# Shaping a nanobody against a heavy-metal-associated domain

The surface this nanobody covers is largely nonpolar: alanines and leucines on the helices of a heavy-metal-associated domain-containing protein from Burkholderiales, along with a glutamate and neighboring loops.

Target sequence: MPEHTLLIPDLNCDHCVRSVTAALRALDPQAQVQVKLSQRLVQVITEATPAAVALALTAEGYPPQVEKD

Starting nanobody: QVQLQESGGGLVQPGGSLRLSCAASGSISDAIHNGWYRQPPGKQREWVATIFRGGETAYADSVKGRFAISRDNAKNTVYLQMNDLKPEDTAVYYCNARYKGSDSWGQGTQVTVSS

Predicted complex (target, then binder):
């Protein structure tokens, strides 16, 4: 499954980590989610498209920024 | 708590079509997104399609171009139009509604594609 890395500027607390994880698993129950709170980064392995991931997070109040290395 | 019930499953020949319905016991206009998932025999439940509150849709690569998700807020019903069905589409299909802070799942409807 593809891996996505997303910067989420509004990711600022442990409560937010749980919310983001729940949002991604609500989109794809098989999603593997790792949150790096101090960096405001989320790493997710999912068959859901990047657009679907971004839409799901945005709908829950955590719009990601497009990140390019 | 909104309850969901799928219908429209059945036995169909390869190349055929089915339309699944997901009737909700309450309003779906407040749902963040609605989705269809499937569990093939002996496999984990996999994502198929999602429709978001704003009307945006997304599909798994395996169904793109063959399946279409839609939503009728007045009828509190979500649909999955499945065209050009293949044996690998055989699965139990589940619908889901995501609300802020909660999920609702249906009990599933069997779709079997066999000659």
């Amino acid at each position: 499954m593809p891996e996505h890395t997303l910067l989420i500027p509004d990711l600022n607390c442990d409560h937010c980590v749980r919310s983001v994880t729940a949002a991604l698993r609500a989109l794809d129950p098989q999603a593997q989610v790792q949150v790096k709170l101090s960096q405001r980064l989320v790493q997710v392995i999912t068959e859901a498209t990047p657009a679907a991931v971004a839409l799901a997070l945005t709908a829950e109040g955590y719009p990601p920024q497009v990140e390019k290395d | 708590q909104v309850q969901l019930q799928e219908s429209g499953g059945g036995l169909v020949q390869p190349g055929g079509s089915l339309r699944l319905s997901c009737a909700a016991s309450g309003s779906i206009s407040d749902a963040i997104h609605n989705g269809w998932y499937r569990q093939p025999p002996g496999k984990q439940r996999e994502w198929v399609a999602t429709i978001f509150r704003g009307g945006e849709t997304a599909y798994a690569d395996s169904v793109k171009g063959r399946f279409a998700i839609s939503r009728d807020n007045a009828k509190n019903t979500v649909y999955l139009q499945m065209n050009d069905l293949k044996p690998e589409d055989t699965a139990v299909y589940y619908c889901n509604a995501r609300y802020k802070g909660s999920d609702s799942w249906g009990q599933g409807t069997q779709v079997t594609v066999s000659s």

Residues are numbered sequentially along each chain, not by an antibody scheme. All structures and binding changes here are computed, not measured.

At the start, the binder's CDRs meet the target's helices around A26, L27 and A52 to E60, while its framework reaches the loops at P29, Q30, E47 and A48. Each variant is built from, and compared with, the working design, meaning the best one so far.

## 1. T50R

T50R brings a large predicted loss. The binder's T50, in CDR2, rests against target L27, and with arginine the model finds no reliable binding arrangement. A long, charged side chain probably fits poorly beside this leucine.

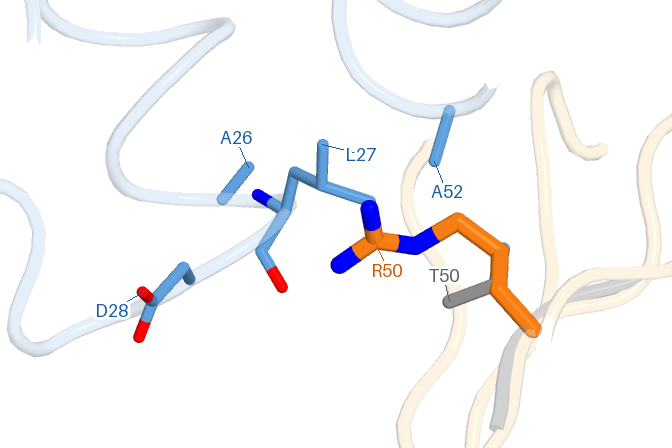
T50R laid onto the earlier pose near target A26, L27, D28 and A52, with the old side chain gray, the new one orange and target residues blue. In every panel, a dashed line is a polar contact in that particular model; the discussion ignores those that don't recur across predictions.

## 2. I32V/R98H

With I32V/R98H, predicted affinity is lower. In CDR1, I32 lies against target A59 and E60, which the shorter valine only grazes. In CDR3, histidine keeps R98's contact with target A26 but trades its salt bridge to E60 for a hydrogen bond. Either change could be responsible.

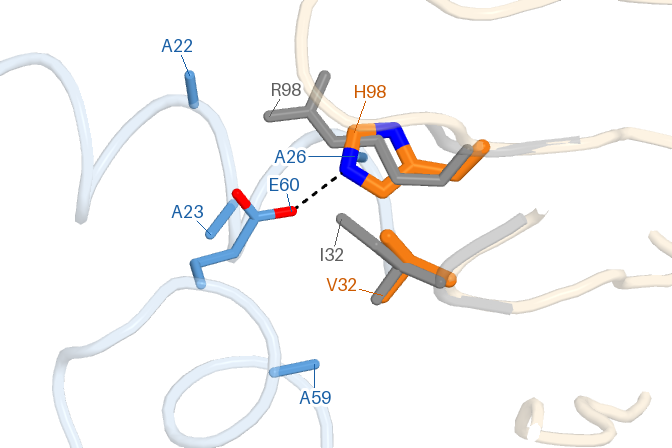
I32V/R98H beside target A26, A59 and E60.

## 3. R98Q

On its own, R98Q underperforms badly in silico. Arginine touches target A26 and pairs with E60, whereas the glutamine variant cannot be placed with confidence. Glutamine is shorter and neutral, which suggests that reach, charge or both matter here.

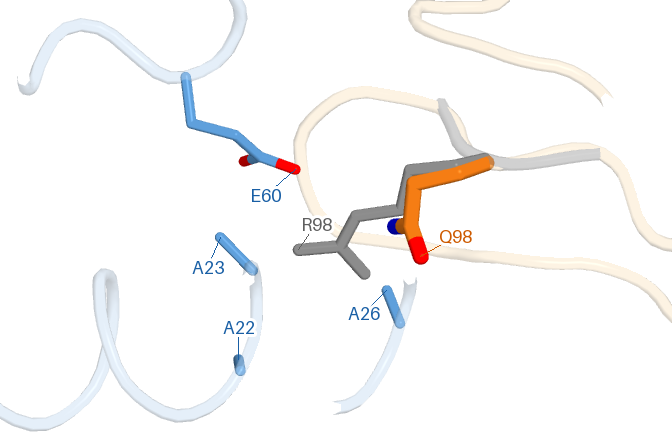
R98Q superimposed on the earlier pose, near target A22, A26 and E60.

## 4. E56Y/R98H

E56Y/R98H is expected to reduce affinity sharply. It alters both the CDR2 contact with target L55 and the salt bridge to E60, and no dependable complex emerges. Histidine at 98 still allowed one in variant 2, casting suspicion on the bulky tyrosine without isolating it.

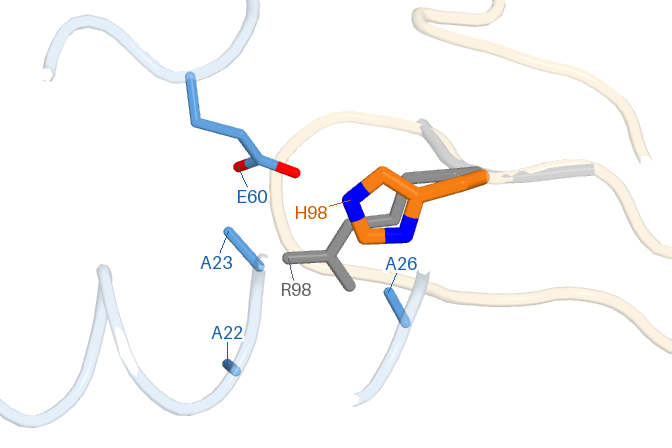
R98H from this variant, overlaid on the earlier pose near target A26 and E60.

## 5. H33F

H33F gives a predicted gain. The CDR1 histidine only brushes target A26, L27 and A56, while phenylalanine settles against them, plausibly because a nonpolar ring suits this hydrophobic patch. Contacts also appear in CDR3: N96 hydrogen-bonds to the backbone of target A26, R98 reaches A22, and D103 meets A26. The working design now carries H33F.

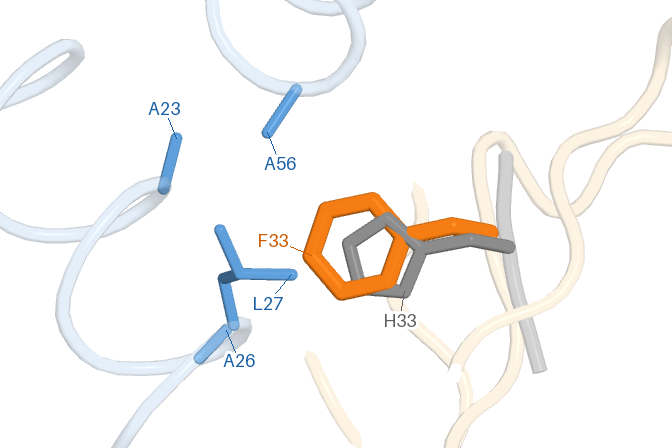
H33F among target A23, A26, L27 and A56.

## 6. R98I

Predicted affinity is far lower with R98I. Arginine now lies along target A22 and A26 while pairing with E60, and isoleucine leaves the binding mode uncertain. It could suit the alanines but offers the glutamate nothing, so nonpolar contact alone seems insufficient.

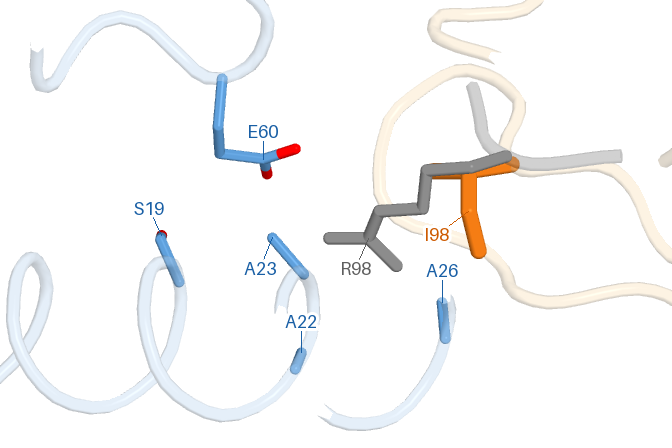
R98I placed on the earlier pose, near target A22, A26 and E60.

## 7. F52P/N96V

F52P/N96V produces a steep predicted loss. In CDR2, F52 covers target A52, L55 and A56, while N96 hydrogen-bonds to the A26 backbone. Proline lacks the broad aromatic face and valine has no side-chain hydrogen-bond donor. No trustworthy complex results, and the two effects cannot be separated.

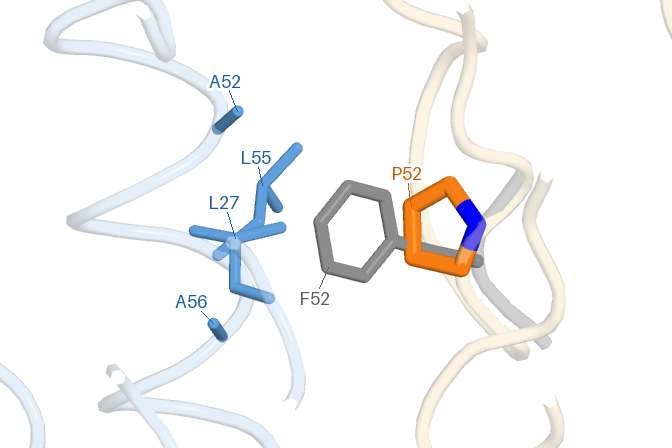
F52P set into the earlier pose, by target A52, L55 and A56.

## 8. F33L/R98K

The pair F33L/R98K strongly underperforms in silico. Both replacements look conservative, yet the model cannot settle on an interface. Leucine may fill the space by target A26, L27 and A56 less well than a ring, or lysine may fail to reproduce arginine's contacts with A22, A26 and E60.

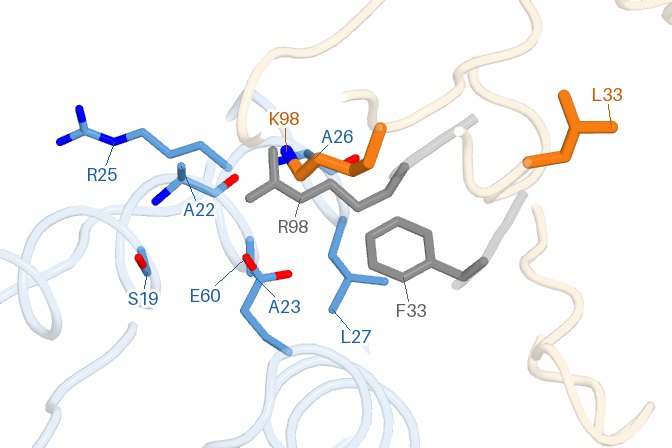
F33L/R98K mapped onto the earlier pose, near target A22, A26, L27 and E60.

## 9. I32L/D103P

I32L/D103P is expected to reduce affinity. In the working design I32 touches only target A59; leucine adds E60, and proline retains D103's contact with A26. The contacts do not explain the loss, though proline might strain CDR3.

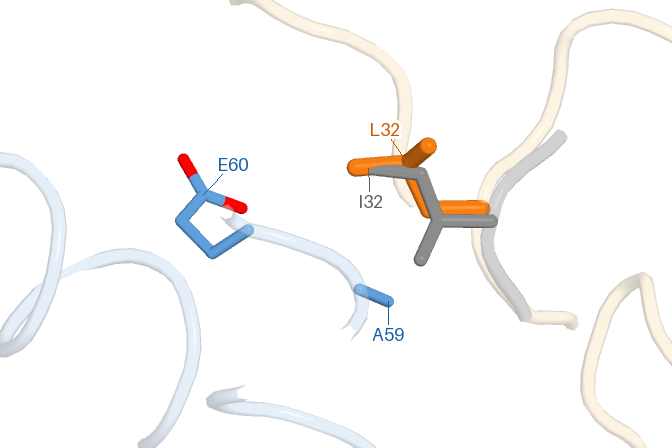
I32L next to target A59 and E60.

## 10. E56S

For E56S, the predicted loss is large. The binder's glutamate leans against target L55, and the serine variant has no well-defined placement. Glutamate's methylene groups may supply packing that serine is too short to give, although charge could also matter.

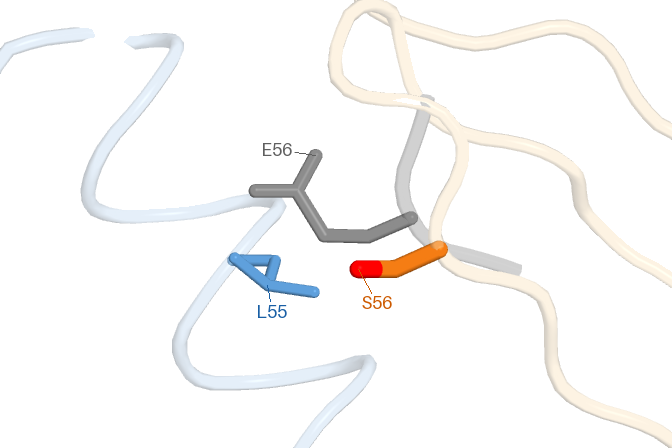
E56S and target L55.

## 11. F52I

F52I is expected to reduce affinity greatly. Phenylalanine spans target A52, L55 and A56, and isoleucine yields no convincing complex. Since both are hydrophobic, the ring's size and flat shape are probably what this patch favors.

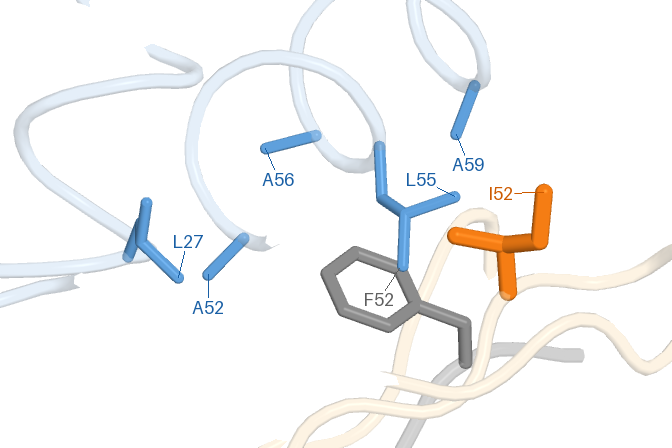
F52I facing target A52, L55 and A56.

## 12. I32V/D103Y

Predicted affinity falls much lower with I32V/D103Y. Valine preserves the contact with target A59, but tyrosine loses the steady contact that D103 makes with A26. This points toward position 103, though valine may share the cost.

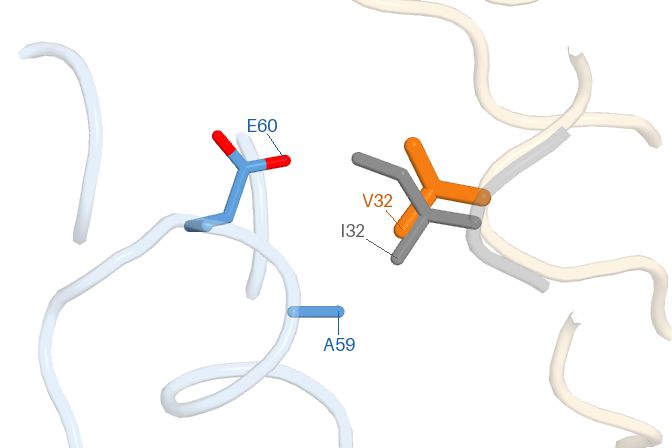
I32V alongside target A59 and E60.

## 13. K100P

K100P underperforms in silico. This CDR3 lysine only skims target E60, and proline makes no lasting target contact. A new contact between binder A58 and target A52 does not compensate. Losing a positive charge near E60, or stiffening the loop, could account for the result.

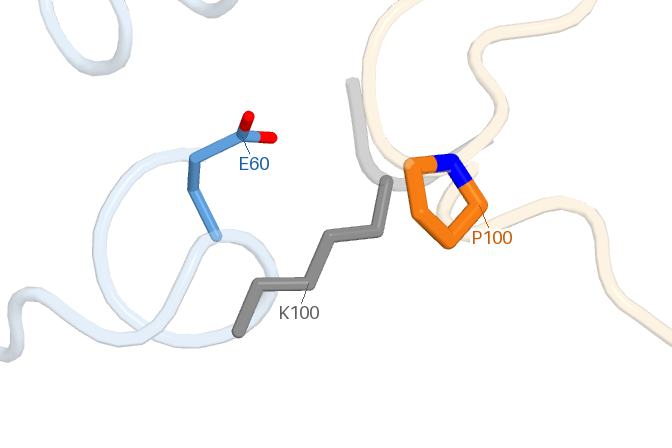
K100P in the vicinity of target E60.

## 14. F33Y

F33Y leads to a large predicted loss. Adding just a hydroxyl to the ring that sits against target A26, L27 and A56 leaves the complex unresolved. The site probably lacks room or a partner for that polar group, consistent with phenylalanine's advantage over histidine.

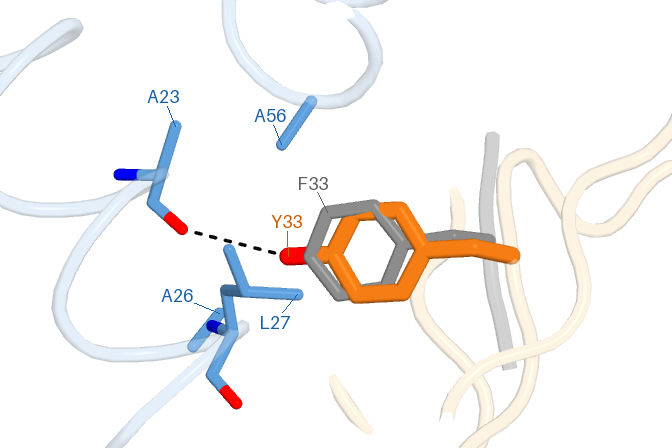
F33Y modelled on the earlier pose, among target A26, L27 and A56.

## 15. I32K/Y99F

I32K/Y99F outperforms the working design in silico. Lysine keeps the contact with target A59 and adds a salt bridge to E60, fitting a site that is both nonpolar and acidic. Neither tyrosine nor phenylalanine at CDR3 position 99 steadily touches the target. The salt bridge is an appealing explanation, but neither replacement is tested alone. Both are carried forward.

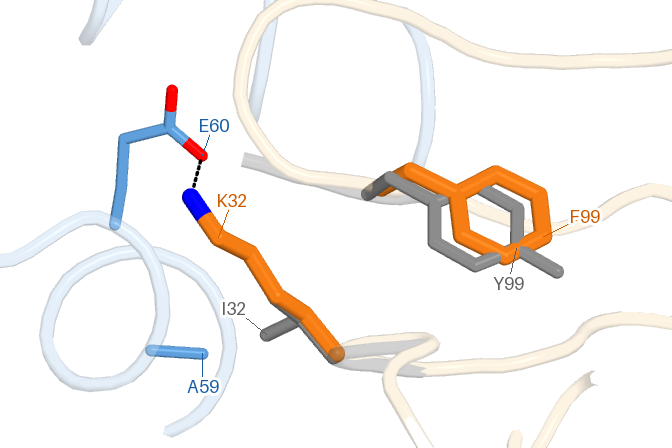
I32K/Y99F with target A59 and E60.

## 16. D103F

D103F lowers predicted affinity. Phenylalanine touches target A26 just as aspartate does, so the contacts leave the loss unexplained. Together with the tyrosine in variant 12, it hints that a large ring is awkward here.

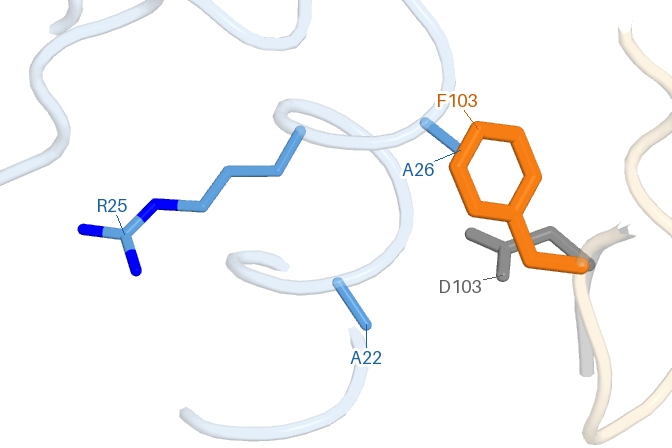
D103F near target A22, R25 and A26.

## 17. D103T

D103T is expected to enhance affinity. Threonine also meets target A26, so no new partner accounts for the gain. A compact, uncharged side chain may sit beside alanine more comfortably than a carboxylate or a bulky ring. D103T joins the working design.

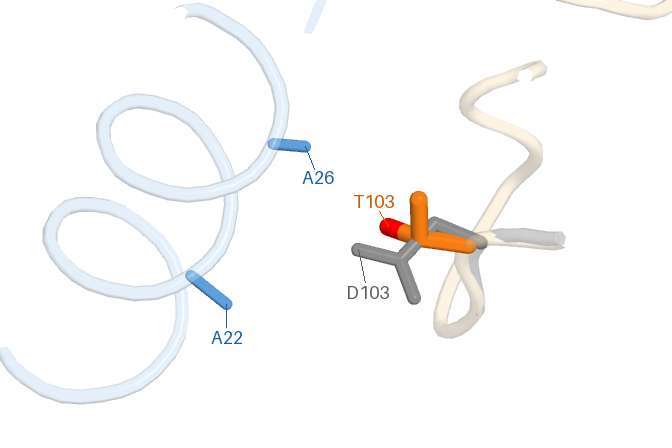
D103T beside target A22 and A26.

## The resulting design

The best design is variant 17, carrying I32K/H33F/Y99F/D103T. Its predicted affinity is far higher than that of the starting nanobody, and its interface is modelled with confidence.

Final sequence: QVQLQESGGGLVQPGGSLRLSCAASGSISDAKFNGWYRQPPGKQREWVATIFRGGETAYADSVKGRFAISRDNAKNTVYLQMNDLKPEDTAVYYCNARFKGSTSWGQGTQVTVSS

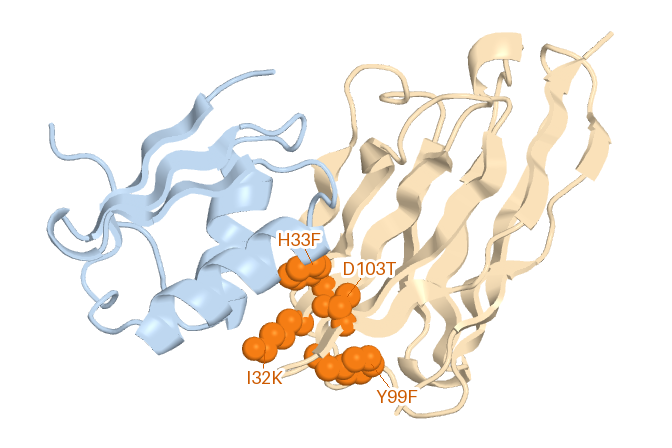
The whole final complex, with the target pale blue, the binder pale orange and side chains that differ from the start as orange spheres.

## What this target wants from a binder

The predictions favor phenylalanine rings over the target's nonpolar helical surface: binder F33 against A26, L27 and A56, and F52 against A52, L55 and A56. They also favor positive charge near target E60. Binder R98 supplies it while lying along A22 and A26, and K32 adds a further salt bridge, though its benefit is seen only together with Y99F.

Around these, the preferred binder residues are a compact threonine at 103 by target A26, T50 by L27, E56 by L55, and N96 hydrogen-bonding to the A26 backbone. Framework residues Y37, Q44, R45, W47 and W105 complete the modelled interface, mainly along the target's loops, but are never varied.

The predictions argue against a polar ring at binder position 33, isoleucine in place of F52, arginine at 50, serine at 56, proline at 100 and a bulky aromatic at 103. Every variant that gives up R98 also fares worse.